Target, proteasome assembly chaperone 3 from Saccharomycetaceae: MFHRESTVELPSQLGGGELSVLAIHFTNQVLLQLRYNGELDTTFEVSRQGLGQLHQMGSNGELRDTMADYKAVSKLGNSDDAKLPVVCTQLAELVFRTVVDGIETFEPRNLLVTMSSKLWYHGSHDFETLMFVLKTIKQMYT

Starting nanobody, numbered sequentially along the chain: QVQLQESGGGLVQPGGSLRLSCAASGTTRRPILMGWYRQAPGKERELVASISLGGYQYYAESVEGRFTISRDNVKNTLYLQMNSLKPEDTAMYYCRDLLDDSWGQGTQVTVSS

A model of the two together, with the target as the first chain:
Amino acid sequence: MFHRESTVELPSQLGGGELSVLAIHFTNQVLLQLRYNGELDTTFEVSRQGLGQLHQMGSNGELRDTMADYKAVSKLGNSDDAKLPVVCTQLAELVFRTVVDGIETFEPRNLLVTMSSKLWYHGSHDFETLMFVLKTIKQMYT
Amino acid sequence: QVQLQESGGGLVQPGGSLRLSCAASGTTRRPILMGWYRQAPGKERELVASISLGGYQYYAESVEGRFTISRDNVKNTLYLQMNSLKPEDTAMYYCRDLLDDSWGQGTQVTVSS
Repeated sequence: MFHRESTVELPSQLGGGELSVLAIHFTNQVLLQLRYNGELDTTFEVSRQGLGQLHQMGSNGELRDTMADYKAVSKLGNSDDAKLPVVCTQLAELVFRTVVDGIETFEPRNLLVTMSSKLWYHGSHDFETLMFVLKTIKQMYT
Repeated sequence: QVQLQESGGGLVQPGGSLRLSCAASGTTRRPILMGWYRQAPGKERELVASISLGGYQYYAESVEGRFTISRDNVKNTLYLQMNSLKPEDTAMYYCRDLLDDSWGQGTQVTVSS
């Protein structure tokens, strides 16, 4: 078990405010908190599917992208926002792959992410917010 | 660091199509998040589209429905299919590894009647 943490301010063009990130690594699970202005209100579980999970094949027989390797399930909070499962899967892609790149031990198969849904309600800046969050997390492991 | 090489730009009439390519090479793993940016004369670079290694796609509102981003993880190549091109799409187009802040040299797209 180990942890990484960082506290940053969002740029004013992204709505400002304090983002506190905490990642706790267990043997097979990562716990990730994205606390925005002191708040957490939503929890998702992201599971990596087993190796060799087959996708529904496209018309050309080509194996579809690794997107289908993750399953995001709401555990607490409002599950009606369709972008949150997508955000959570991208967090898992980063966290699982960053750990593998920096540490030779194990590859986690489960992410439990708790966050403030308000972090993602900045209108046309949702992508910039996602990029800012991903960079903040990546920097915790360097 | 990943090295990025764009190609496929050119001159095209309004309503036309172009397909941009970006070959990614480097010493380590495939980039997790890649995207296309563009910079028109006198303007700042703006995001056009992004795609993650897992296939999640994001588009700027100005190009949604007309542009399609894709990537081939075997060839480590990023694509941008641009359809229904407009004069306001005229810009230098850059490939970017968003998490490492690596940029390509750019490829010029000119839409002119």

All structures and outcomes here come from computer predictions, and none has been measured in an experiment.

Round 1. What happens when the binder's CDR1 loop takes Arg29Leu and Ile32Leu?

Result: The design ranks far better and becomes the template for further mutations. Arg29 has no stable partner, whereas Leu29 lies against the target's Arg97, Val99 and Glu104. Leu32 keeps the contact with target Leu94 and adds Glu93 and Arg97, while the backbone of binder Arg30 gains a hydrogen bond to Arg97. Closer nonpolar packing probably outweighs some lost CDR2 contacts, though neither mutation can be credited alone.

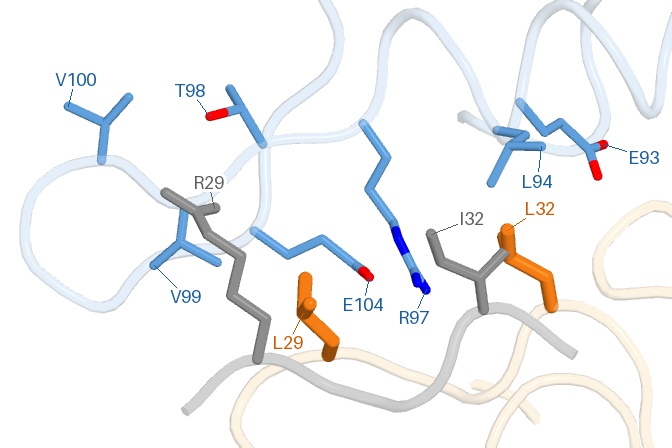
Arg29Leu and Ile32Leu near target Glu93, Leu94, Arg97, Val99 and Glu104, with old side chains gray, new ones orange and target residues blue. Dashes in these pictures mark polar contacts in a single prediction; some don't hold up in repeat predictions, and the text doesn't count them.

Round 2. How does Leu53Ile in CDR2 fare?

Result: It ranks far worse, so the template stays. Leu53 rests on the target's Phe106, but Ile53 only grazes Asp65, Glu93 and Arg97. The binder shifts, and its Leu29 and Leu32 lose touch with target Val99 and Arg97, respectively. Isoleucine branches closer to the backbone, which may fit poorly in this setting.

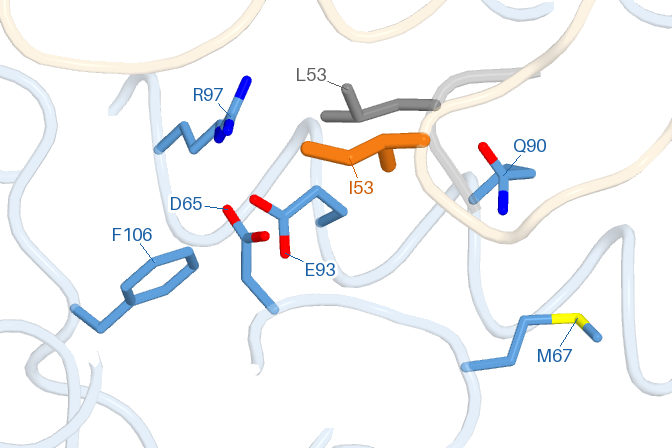
Leu53Ile with target Asp65, Glu93, Arg97 and Phe106.

Round 3. What comes of pairing Pro31Lys in CDR1 with Asp100His in CDR3?

Result: The pair is predicted to bind far worse and is dropped. In the template, Pro31 just brushes the target's Arg97, and Asp100 forms a salt bridge with Lys138. The variant cannot be placed reliably. A more flexible loop, a positive charge near Arg97 or the removal of the salt bridge could each contribute.

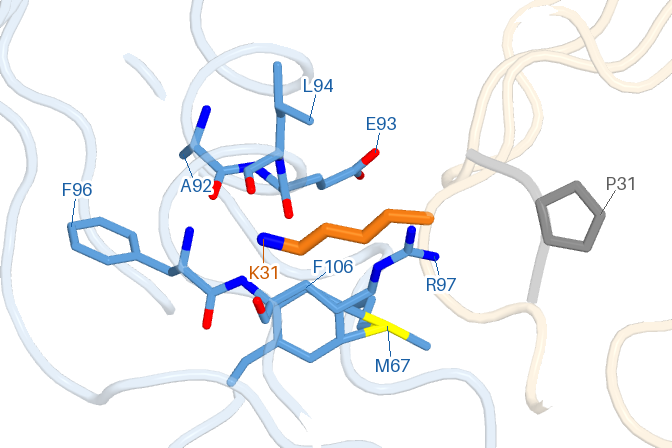
Pro31Lys, overlaid on the template's pose, near target Glu93, Leu94 and Arg97.

Round 4. What does Asp100Tyr do in CDR3?

Result: The modelled interaction gets much weaker, and the template is unchanged. Tyr100 lies against the target's Lys138 but cannot reproduce aspartate's salt bridge. The binder also moves, separating its Leu29 from target Val99 and its Ser52 from Gln90. Here the ring seems to offer too little in exchange.

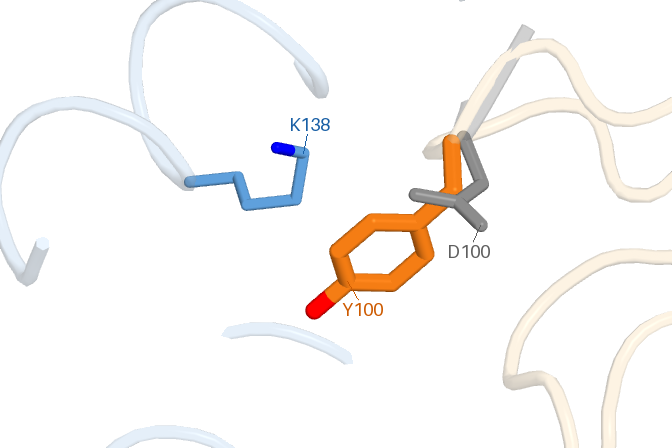
Asp100Tyr beside target Lys138.

Round 5. How do Leu29Phe in CDR1 and Tyr56Phe in CDR2 perform together?

Result: They rank far worse and are not kept. Phe29 retains only Val99 of leucine's target partners, and the backbone bond from binder Arg30 to target Arg97 disappears. Position 56 trades target Val86 for Met67 and Gln90. The bulky ring at 29 may unseat CDR1, but this pair cannot separate the two effects.

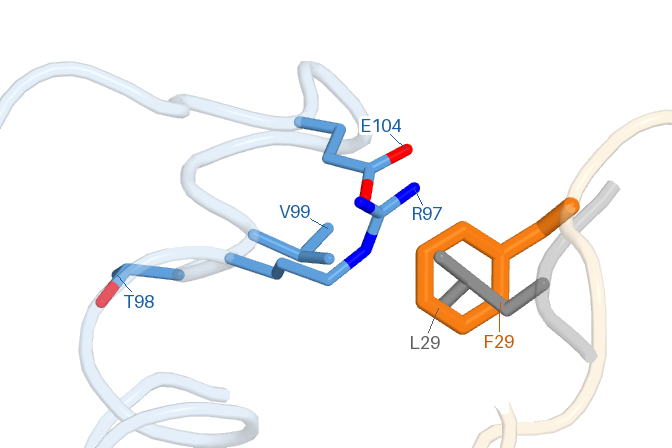
Leu29Phe with target Arg97, Val99 and Glu104.

Round 6. What follows from Tyr58Met in CDR2 plus Arg96Val in CDR3?

Result: The design ranks worse, leaving the template in place. Tyr58 hydrogen-bonds to the target's Gln90 and touches Phe127 and Leu130, while Met58 keeps only Phe127. Val96 removes a positive charge near target Lys135 but finds no lasting contact. Binder Asp101 also loses its salt bridge to Lys135, and Leu29 loses some packing, so any relief from repulsion appears to be outweighed.

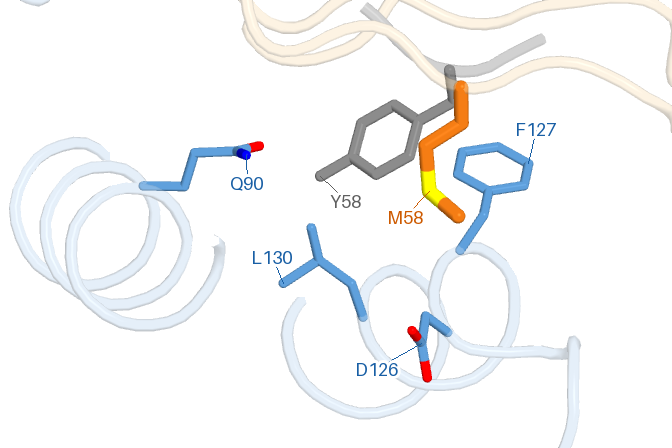
Tyr58Met with target Gln90, Phe127 and Leu130.

Round 7. What is the effect of Ser50Thr in CDR2 with Leu99Asp in CDR3?

Result: Predicted binding is far worse, and both are discarded. Thr50 touches the target's Phe127 just as serine does. Asp99 gives up leucine's packing against target Leu134 and Lys135 for a salt bridge to Arg97 and a backbone hydrogen bond to Lys138. New polar bonds may not repay the loss of nonpolar cover on this helix, although threonine could share the blame.

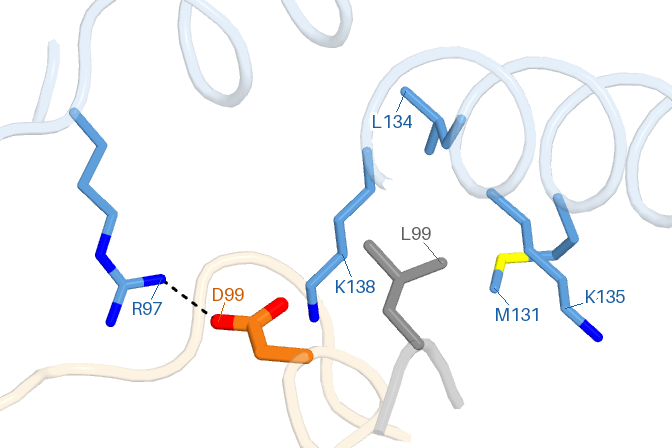
Leu99Asp with target Arg97, Leu134, Lys135 and Lys138.

Round 8. What happens when Leu53Ile and Asp100Tyr are made together?

Result: The design ranks better and becomes the template, although each mutation alone ranks far worse. The binder settles into a shifted pose. Ile53 leaves the target's Phe106 for Met67 and Glu93, and Tyr100 leans on Lys138 in place of the salt bridge. Binder Arg30 gains hydrogen bonds to target Gln56 and the Arg64 backbone, and binder Leu33 reaches Leu134, while Leu29 and framework Leu47 lose contacts. The benefit seems to come from the new arrangement as a whole.

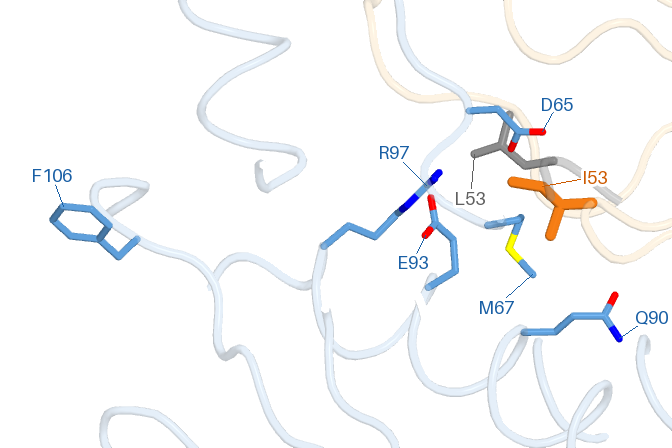
Leu53Ile with target Met67, Glu93 and Phe106.

Round 9. How does CDR1 respond to Leu32Pro?

Result: The variant ranks far worse and is set aside. Leu32 sits against Glu93 and Leu94 on a target helix, and with proline the prediction finds no dependable binding position. Proline has less reach and restricts the backbone, so it may both remove packing and distort the loop.

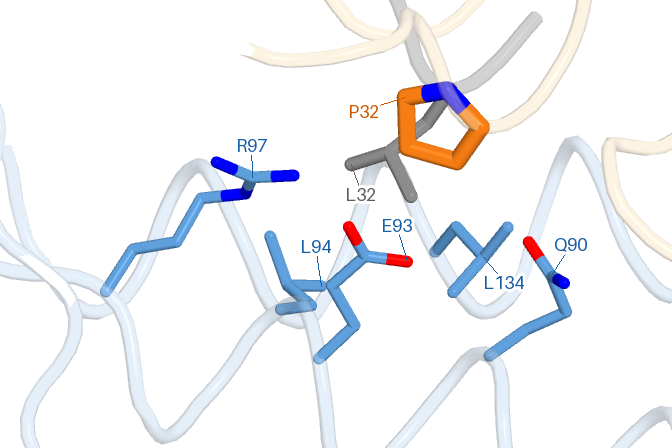
Leu32Pro, with target Glu93, Leu94 and Arg97 nearby.

Round 10. What do Leu29Arg in CDR1 and Ser52Gly in CDR2 bring?

Result: A much weaker modelled interaction, so the template holds. Arg29 forms a salt bridge with the target's Glu107 and touches Val100, but puts a positive charge beside Arg97, which leucine contacts without repulsion. Gly52 lacks serine's hydrogen bond to target Gln90 and its contact with Phe127. The pose shifts, and binder Gly54 and Tyr56 lose hydrogen bonds too. Both charge repulsion and a loosened CDR2 are plausible causes.

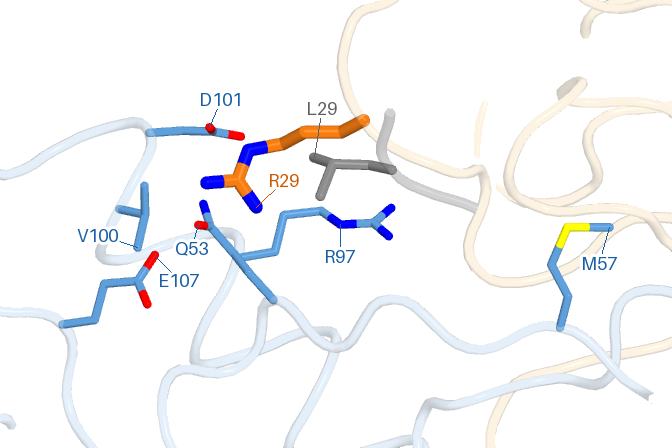
Leu29Arg with target Arg97, Val100 and Glu107.

Round 11. What does Tyr56Phe do by itself in CDR2?

Result: It is predicted to bind better and joins the template. Removing the hydroxyl costs a hydrogen bond to the backbone of target Lys83, but the ring now rests against that residue and still meets Val86, Val87, Asp126, Phe127 and Leu130. Binder Ile53 adds a contact with target Gln90, and framework Val74 with Asp65. This largely nonpolar site appears to suit a plain ring. Round 5's loss may therefore reflect Phe29 or the earlier pose.

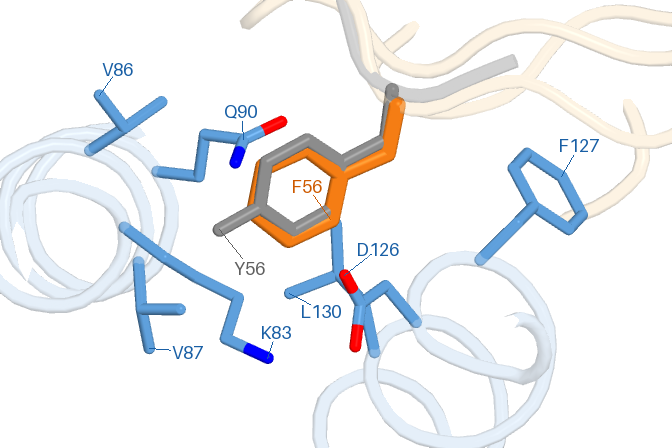
Tyr56Phe among target Lys83, Val86, Val87, Asp126, Phe127 and Leu130.

Round 12. How do Leu32Asp in CDR1 and Leu98Met in CDR3 compare with the template?

Result: They rank far worse and are dropped. Leu32 touches the target's Glu93, Leu94 and Arg97, while Leu98 covers Phe127 and Met131 and bonds through its backbone to Lys135. The variant has no trustworthy pose. An acid beside Glu93 and nonpolar Leu94 is the likelier problem, but methionine is not tested separately.

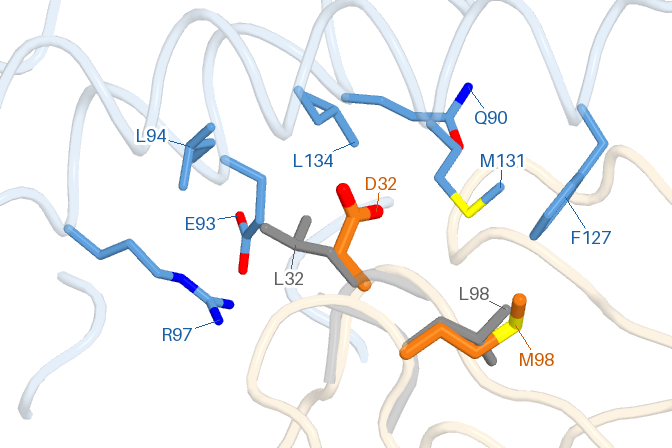
Leu32Asp and Leu98Met, overlaid on the template's pose, with target Glu93, Leu94, Phe127 and Met131.

Round 13. What about Leu33Glu in CDR1 alongside Tyr58Ile in CDR2?

Result: The pair is predicted to bind far worse, and the template stands. Leu33 covers the target's Phe127, Met131 and Leu134, and Tyr58 lies against Phe127 and Glu128. The variant's placement is too uncertain to read new contacts. Burying glutamate on that oily patch would probably be costly, and losing the ring at 58 may add to it.

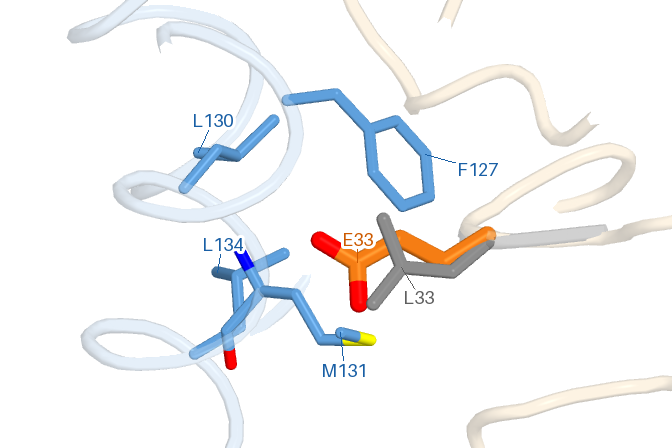
Leu33Glu, overlaid on the template's pose, facing target Phe127, Met131 and Leu134.

Round 14. Where does Ser52Asp in CDR2 leave the design?

Result: It ranks far worse and is not adopted. Ser52 hydrogen-bonds to the target's Gln90 while touching Phe127, and no reliable complex emerges with aspartate. Together with round 10, this suggests the spot suits a small, neutral hydroxyl.

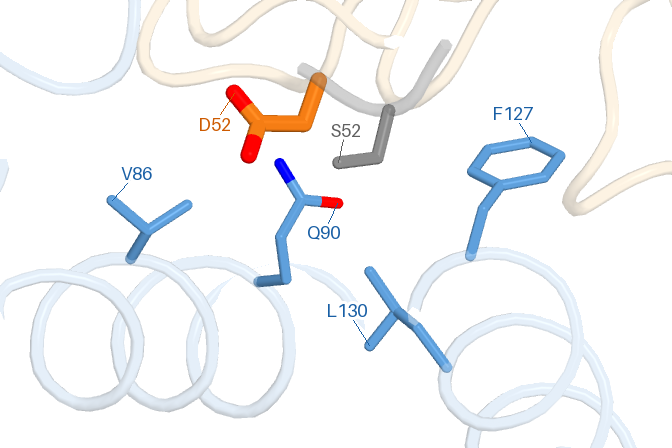
Ser52Asp with target Val86, Gln90, Phe127 and Leu130.

Round 15. What does the charge reversal Arg30Glu do in CDR1?

Result: The modelled interaction becomes far weaker, so Arg30 stays. Its contact in the template is a backbone hydrogen bond to the target's Arg97, which glutamate could in principle keep, yet the variant cannot be positioned with confidence. That bond does not explain the result, though repulsion from nearby target Glu93 might.

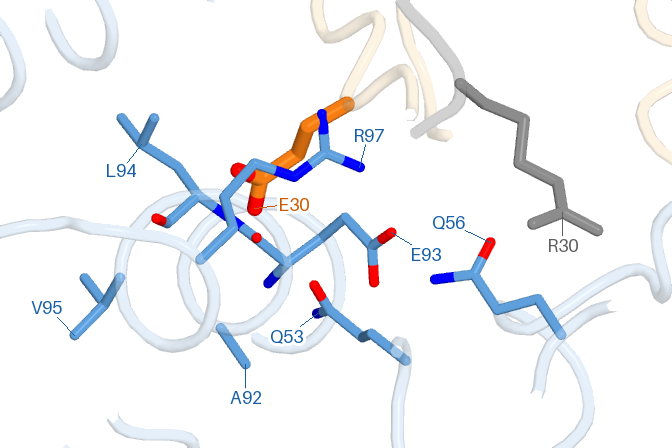
Arg30Glu, overlaid on the template's pose, near target Glu93 and Arg97.

Round 16. How do the conservative CDR1 mutations Leu29Ile and Arg30Lys fare?

Result: They rank far worse, and neither is carried forward. Leu29 and the Arg30 backbone both engage the target's Arg97, and the variant yields no credible pose. Since nonpolar character and charge are preserved, exact side-chain shape may matter at one or both positions.

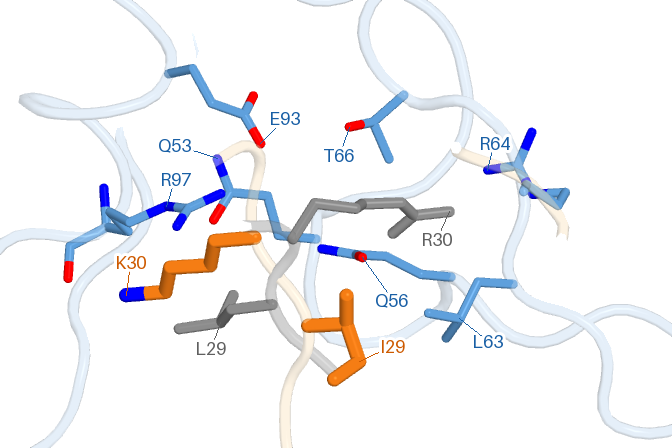
Leu29Ile and Arg30Lys, overlaid on the template's pose, near target Thr66, Glu93 and Arg97.

Round 17. What happens with Tyr58His in CDR2?

Result: The design ranks better and becomes the template. His58 keeps tyrosine's contacts with the target's Phe127 and Glu128 and adds a hydrogen bond to Glu128, so the smaller polar ring seems well matched to this spot. Binder Leu29 gains target Thr105, and binder Arg30 gains a salt bridge to Glu93 while approaching the like-charged Arg48. Framework contacts with target Asp65 and the backbone bond from binder Leu98 to Lys135 are lost.

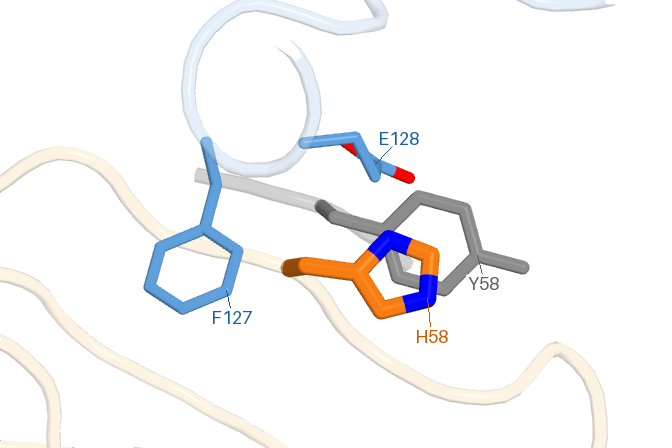
Tyr58His beside target Phe127 and Glu128.

The best design carries Arg29Leu, Ile32Leu, Leu53Ile, Tyr56Phe, Tyr58His and Asp100Tyr. It ranks far better than the start, and its interface is predicted with confidence.

Final sequence: QVQLQESGGGLVQPGGSLRLSCAASGTTLRPLLMGWYRQAPGKERELVASISIGGFQHYAESVEGRFTISRDNVKNTLYLQMNSLKPEDTAMYYCRDLLYDSWGQGTQVTVSS

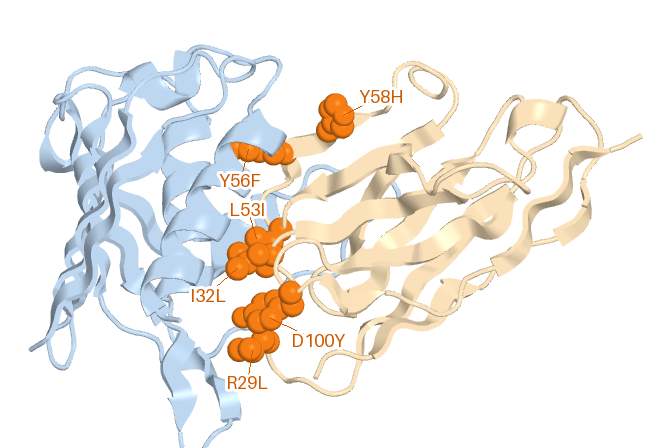
The final complex, with the target pale blue, the binder pale orange and side chains that differ from the start as orange spheres.

The predictions favor a binder that covers the target's helical face with nonpolar side chains. Binder Leu33, Leu98 and Leu99 spread along target Phe127, Met131, Leu134 and Lys135, and Phe56 sits among Val86, Val87, Phe127 and Leu130. Leucines at binder positions 29 and 32 flank target Arg97.

Around this core, they favor well-placed polar groups. Binder Ser52 and the Gly54 backbone bond to target Gln90, His58 bonds to Glu128, and Arg30 pairs with Asp69 and Glu93. Binder Ile53 and Tyr100 help only as a pair in these rounds, with Ile53 ending against target Gln90 and Glu93, and Tyr100 hydrogen-bonding to Arg97 and Glu104.

The predictions argue against proline at binder position 32 and acids at 30 or 52. Less certainly, because these come in pairs of mutations, they disfavor acids at 32, 33 or 99 and replacements for Leu29.